Scientist: The target is a DUF3127 domain-containing protein from the Bacteroidota/Chlorobiota group: MSFEIKGKVLKILDEQTGASKNGEWKRKDFVIETAEAYPKKICFSLWNDKIKQLETEAVEIGDEVRVMFNVASREYNGKWYNDITAYQIDNITRKEQEKGGIISPQPENEIINFDILASEEQDDDLPF

The starting design is an 89-residue minibinder: SAEEERELRLPEREGMLGQMFMALDEEERNSPEKLRRFLRNFEDDAEDVLRELEEVRNPEFKRQIREELREIREQIERALREAERRAAQ

Here is the predicted structure of the unmutated complex.
């Protein structure tokens, strides 16, 4: 039972670690905001080797991502807790930036890619 | 109190074990070797939880933790049987 959802990354929280008989476990949470008429915030947990996807997908705050996750619930003392566990992240923003850069080769050769000034123009020319 | 701290900490530790299983991707769930390794690691960590649980006096709390661990184990074992069956085809 697998789900996926798209949203904009709002926060990437600090990694938590602990010890077990089998070594060290690691957990890193991140929060997205959905692109609905009434946006919702969802906090996902990444565990162990899945955390490296934040680096391999170059996830940054503000990026739009697709998160694949599972949900399960547990009950203690009459209260229910929901676990939302991510196992894959695809960075849509990075993919679009790479596509955009590939599409405009000629202007870069003659003028447009200067530099220039370029720093502020580069920021403005990455329209998300 | 120490008992109140255990009743807060033990459910969190048990929940982490379940979340680690939910974090397996498709390749891992289809690998008997990786699932066997995961099951061994789960059994070791669950044993630690159960050892601490022996000091808890609340019998309903103890039953709940034991039941959750058993359910996680059954899910892992089912995934392993499925992966072994696919590998035999």
């Amino acid at each position: 039972m697998s789900f996926e959802i798209k949203g904009k990354v709002l926060k990437i929280l600090d990694e938590q670690t602990g010890a077990s008989k089998n070594g060290e476990w690691k957990r890193k949470d991140f929060v997205i905001e959905t692109a609905e008429a009434y946006p919702k915030k969802i906090c996902f947990s990444l565990w162990n080797d899945k955390i490296k996807q934040l680096e391999t997908e170059a996830v940054e705050i503000g990026d739009e991502v697709r998160v694949m996750f599972n949900v399960a619930s547990r009950e203690y003392n009459g209260k229910w807790y929901n676990d939302i566990t991510a196992y894959q992240i695809d960075n849509i923003t990075r993919k679009e930036q790479e596509k955009g850069g590939i599409i405009s080769p000629q202007p870069e050769n003659e003028i447009i890619n200067f530099d220039i000034l370029a720093s502020e123009e580069q920021d403005d020319d990455l329209p998300f | 109190s120490a008992e109140e701290e255990r009743e807060l900490r033990l459910p969190e530790r048990e929940g982490m074990l379940g979340q680690m299983f939910m974090a397996l991707d498709e390749e891992e769930r289809n690998s008997p070797e990786k699932l066997r390794r995961f099951l061994r690691n789960f059994e070791d960590d669950a044993e630690d939880v159960l050892r601490e649980l022996e000091e808890v006096r609340n019998p309903e709390f103890k039953r709940q933790i034991r039941e959750e661990l058993r359910e996680i184990r059954e899910q892992i074992e089912r995934a392993l049987r499925e992966a072994e069956r696919r590998a035999a085809q």

How does it sit?

Colleague: Every structure and outcome here comes from a prediction model, not from measurement. The binder's first helix lays Met16 and Met20 against target Trp25 and Trp47, while its Gln19 hydrogen-bonds to target Trp47 and Asp83. On one flank, binder Pro11 and Glu14 meet the target strand carrying Arg74 and Tyr76. On the other, binder Asp25 and Glu28 meet target Lys50.

Scientist: What does E14R/E47R/Q64M/E68K do to the binder?

Colleague: It scores far below the start. Binder Glu14 and Gln64 originally contact target Tyr76, but the variant has no reliable placement. Three acidic side chains turn basic together, so no single substitution can be blamed.

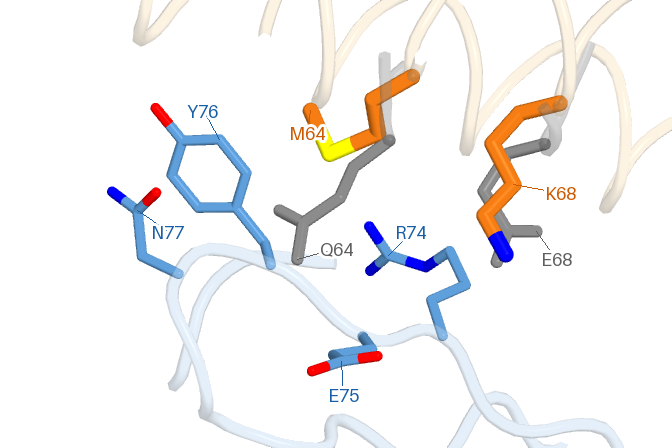
Q64M/E68K near target Arg74, Glu75 and Tyr76, with old side chains gray, new ones orange and target residues blue. These views use one predicted model apiece and draw its polar contacts as dashes; the discussion ignores those that don't recur across predictions.

Scientist: And N41D, in the third helix?

Colleague: The predicted effect is about neutral, and Asn41 stays. Both residues rest against target Asn22 and hydrogen-bond to it through their backbone, which may explain the tolerance.

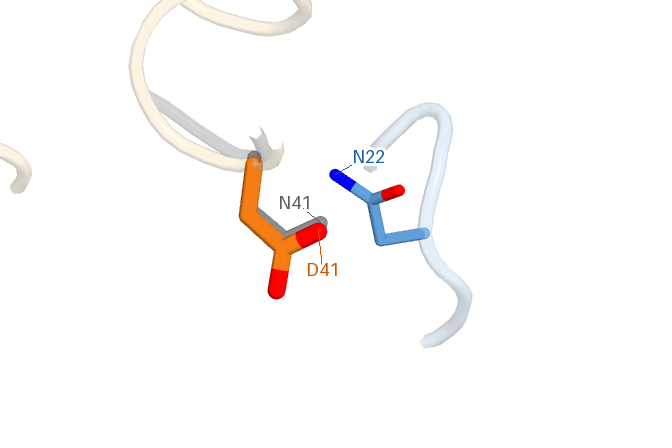
N41D beside target Asn22.

Scientist: What about E14R alone?

Colleague: It is predicted to bind worse. A hydrogen bond to target Tyr76 gives way to packing against the similarly charged target Arg74. Neighboring contacts rearrange, and binder Pro11 loses its backbone bond to that arginine, possibly part of the cost.

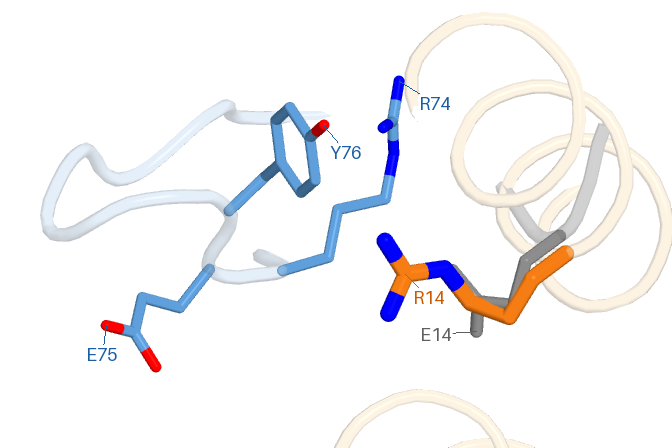
E14R with target Arg74, Glu75 and Tyr76.

Scientist: And E14D?

Colleague: This scores below the start. The shorter acid still hydrogen-bonds to target Tyr76, so the contacts don't explain the drop.

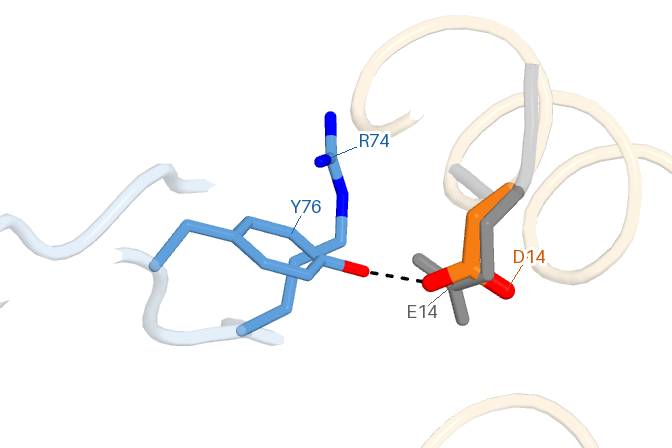
E14D beside target Arg74 and Tyr76.

Scientist: How does D25M fare, in the loop after the first helix?

Colleague: The calculation strongly disfavors it. Binder Asp25 lies against target Lys50, whereas the methionine variant cannot be placed with confidence. Losing a negative charge beside that lysine may contribute.

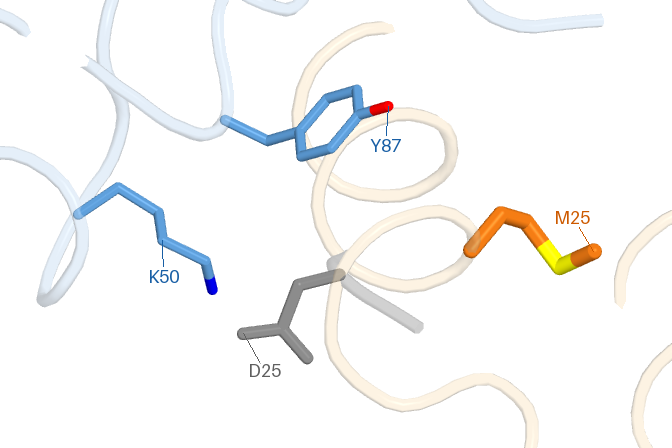
D25M laid onto the earlier design's pose, near target Lys50 and Tyr87.

Scientist: What about E68D, in the fourth helix?

Colleague: The predicted effect is negative. Binder Glu68 only grazes target Arg74, Glu75 and Tyr76, while aspartate gains a hydrogen bond to that tyrosine, leaving the decline unexplained.

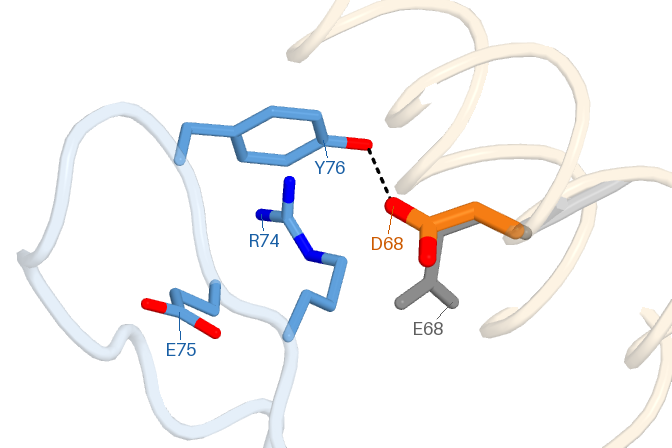
E68D near target Arg74, Glu75 and Tyr76.

Scientist: And D25S?

Colleague: It is predicted to bind far worse, with no dependable pose. Serine is small and polar, but that apparently cannot replace aspartate beside target Lys50.

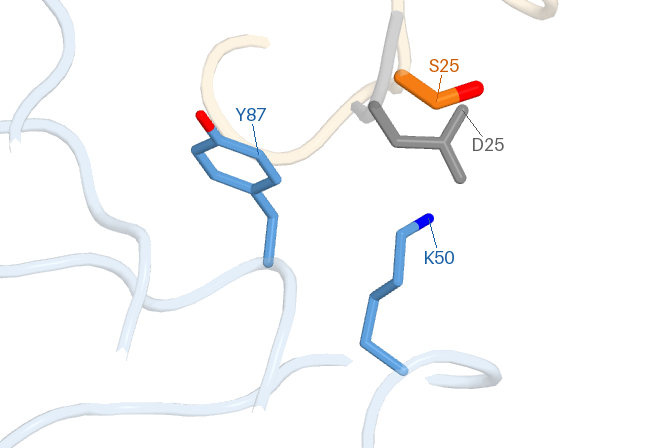
D25S near target Lys50 and Tyr87.

Scientist: What does E12K do, in the first helix?

Colleague: It is disfavored by the calculation. Neither residue touches the target consistently. The charge reversal could act at a distance, but the contacts offer no answer.

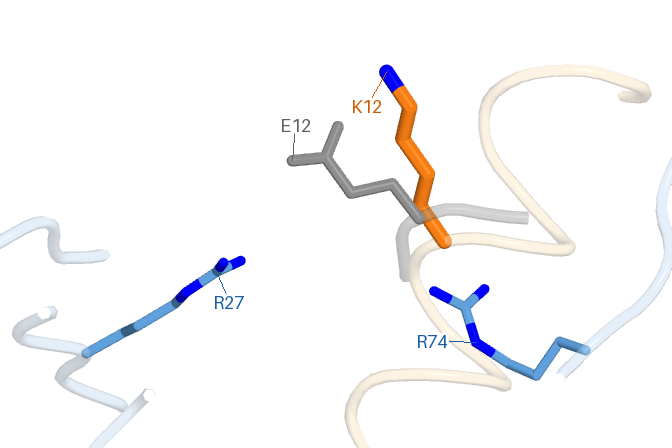
E12K with target Arg27 and Arg74.

Scientist: How about D25E?

Colleague: It scores far below the start and leaves the pose uncertain. Glutamate keeps the charge but adds a carbon, so the loop beside target Lys50 seems to depend on aspartate's particular geometry.

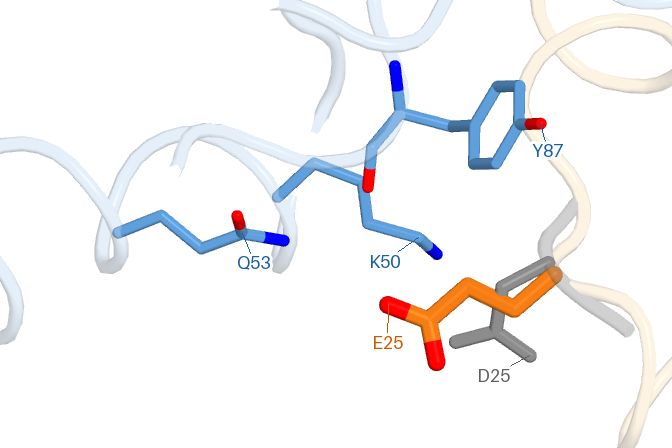
D25E near target Lys50, Gln53 and Tyr87.

Scientist: And G15F?

Colleague: The predicted effect is strongly negative. Binder Gly15, in the first helix, skims target Arg74 and Asp83. A phenyl ring may not fit there, though the variant gives no trustworthy pose to confirm it.

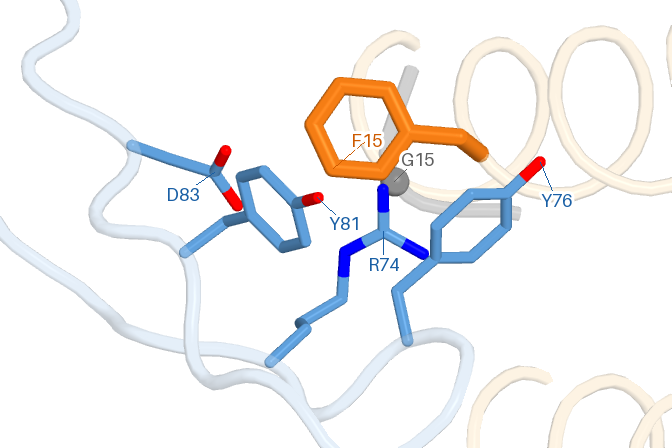
G15F with target Arg74, Tyr76, Tyr81 and Asp83.

Scientist: What happens with Q19N?

Colleague: It is predicted to bind worse. Asparagine still touches target Trp47 and Asp83 but loses glutamine's hydrogen bonds to them, probably because its amide falls short.

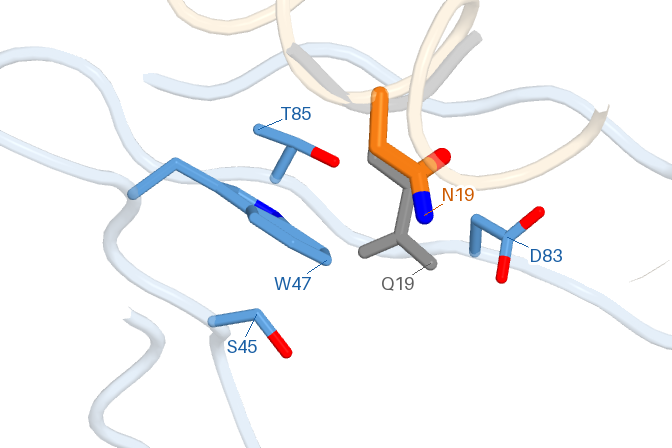
Q19N beside target Trp47 and Asp83.

Scientist: What about P11I/E14D/D25G/E47A?

Colleague: The combination scores below the start. Binder Ile11 leans on target Arg74 and Tyr76 without proline's backbone bond, and position 14 loses its bond to that tyrosine. Binder Gly25 hardly reaches target Lys50, and Ala47 gives up a faint contact with target Lys21. Binder Glu7 and Leu8 gain contacts with the tyrosine, but the individual effects can't be separated.

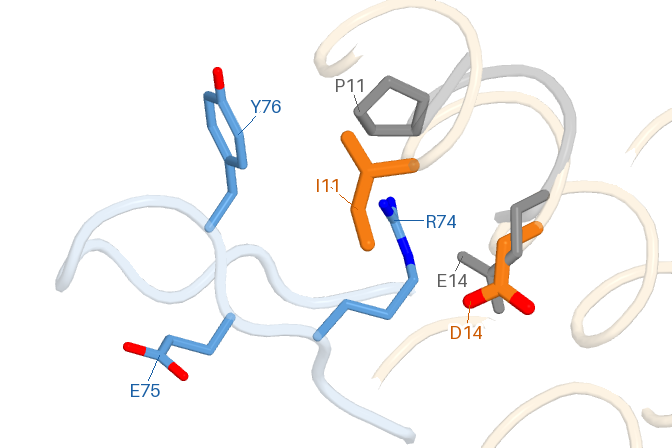
P11I/E14D near target Arg74, Glu75 and Tyr76.

Scientist: And E7I/M16R/A23S/E26P?

Colleague: This variant is predicted to bind better and becomes the running best. Binder Pro26, in the second helix, meets target Tyr87, where glutamate had no lasting contact. Binder Arg16 keeps the packing against target Trp25 and Trp47, binder Ser23 preserves alanine's contacts, and position 7 stays off the interface. The added contact may help, but no substitution earns the credit alone.

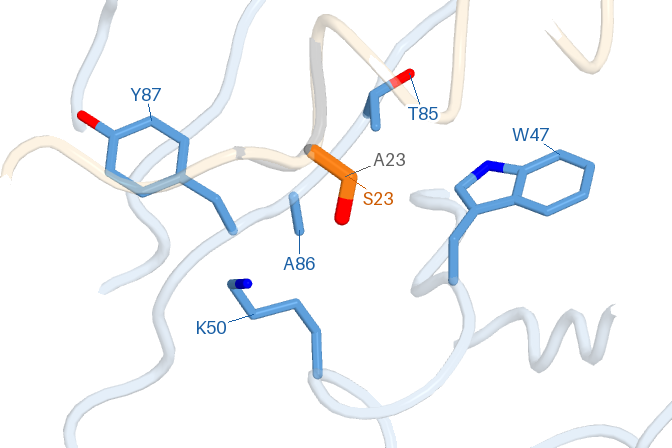
A23S with target Trp47, Lys50 and Tyr87.

Scientist: From there, what does R16P/P26E/D44E/E68Q do?

Colleague: It scores below the running best. Binder Gln68 gains hydrogen bonds to target Glu75 and Tyr76, and position 44 stays marginal. However, position 26 leaves target Tyr87, and binder Gln19 loses its bond to target Trp47. Binder Pro16 still meets both tryptophans, though proline may distort the helix.

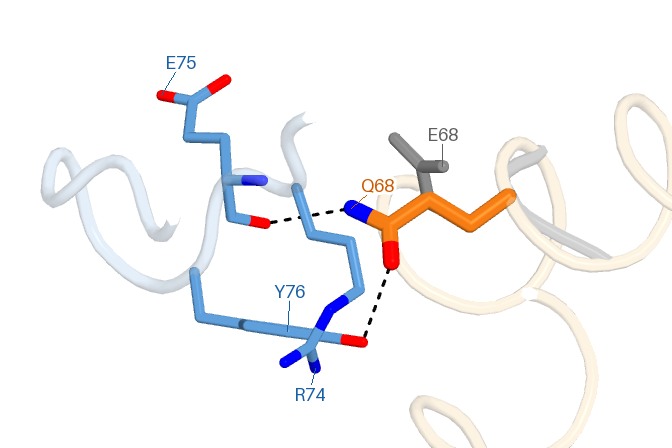
E68Q beside target Arg74, Glu75 and Tyr76.

Scientist: And R16L?

Colleague: It is heavily disfavored by the calculation. Leucine still contacts target Trp25 and Trp47, but binder Gln19 and Ser23 lose their hydrogen bonds to target Trp47 and Lys50, respectively. Long, flexible arginine or methionine may seat the helix better than leucine or proline.

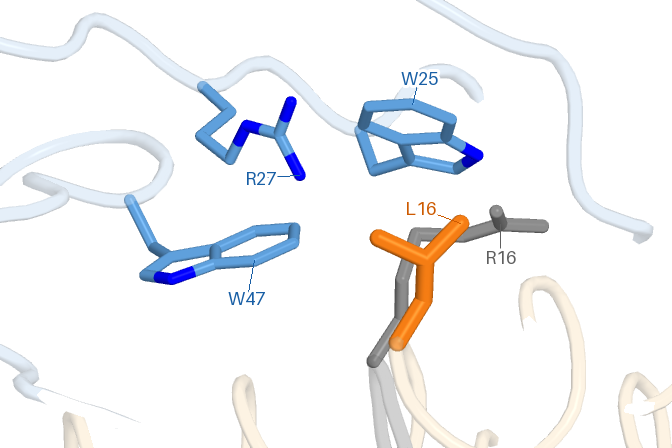
R16L with target Trp25, Arg27 and Trp47.

Scientist: How does P11W fare?

Colleague: The predicted effect is strongly positive, making this the running best. Proline at this stage touches only target Tyr76. Tryptophan spreads across target Arg74, Glu75, Tyr76 and Tyr81, hydrogen-bonds to the glutamate's backbone, and bonds through its own backbone to the arginine. Binder Leu8 also reaches target Tyr76, although binder Ser23 loses its bond to target Lys50. The broad ring plausibly covers surface that proline leaves open.

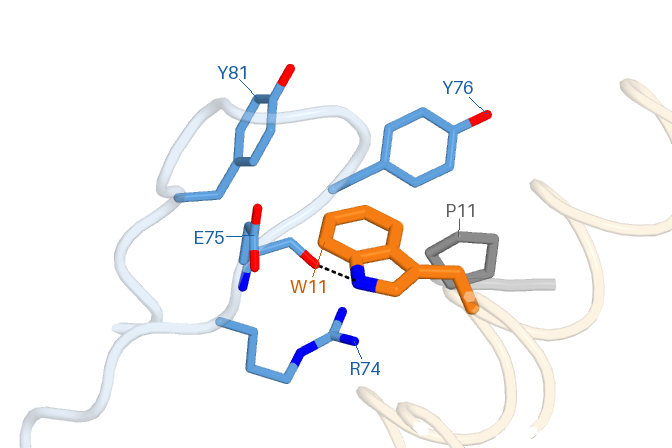
P11W with target Arg74, Glu75, Tyr76 and Tyr81.

Scientist: What about E14R on this background?

Colleague: It scores above the running best and is kept. Position 14 trades a salt bridge with target Arg74 for packing against it, despite their like charges. Arginines can stack, but the same contact appears when E14R is disfavored in the starting design. The surroundings, perhaps binder Trp11, seem to make the difference.

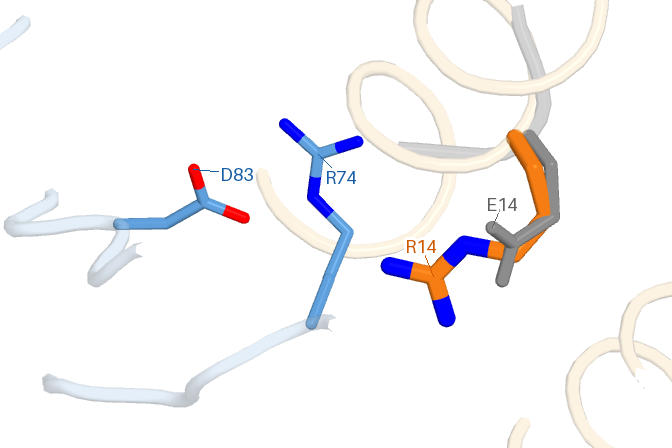
E14R near target Arg74 and Asp83.

Scientist: Which design is best overall?

Colleague: The one carrying E7I/P11W/E14R/M16R/A23S/E26P, which has a confidently modelled interface and is predicted to bind far better than the start: SAEEERILRLWERRGRLGQMFMSLDPEERNSPEKLRRFLRNFEDDAEDVLRELEEVRNPEFKRQIREELREIREQIERALREAERRAAQ

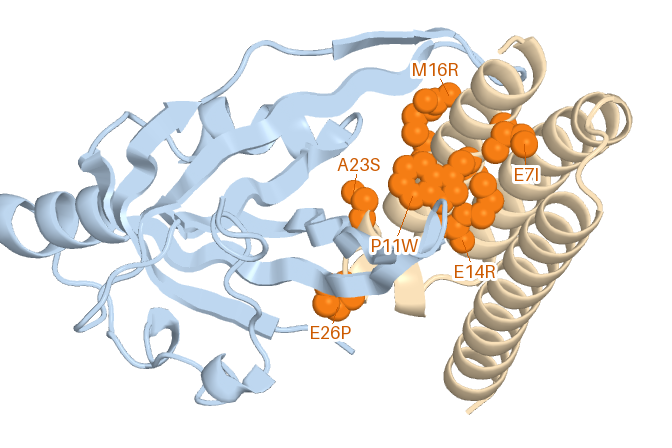
The whole final complex, with the target pale blue, the binder pale orange and side chains that differ from the start as orange spheres.

Scientist: So what does this target want from a binder?

Colleague: The predictions favor an interface carried by the first helix. That means tryptophan at binder position 11 against the target's Arg74, Tyr76 and Tyr81 patch, a long, flexible side chain at 16 alongside Met20 over the target's tryptophans, and glutamine at 19 to reach target Trp47. In the following loop, they favor aspartate at 25 beside target Lys50. Arginine at 14 is favored only in the later background, and proline at 26 only as part of a group.

They argue against a bulky ring at binder position 15, lysine at 12, leucine at 16, shortened side chains at 14, 19 or 68, and replacing Asp25, even with another acid.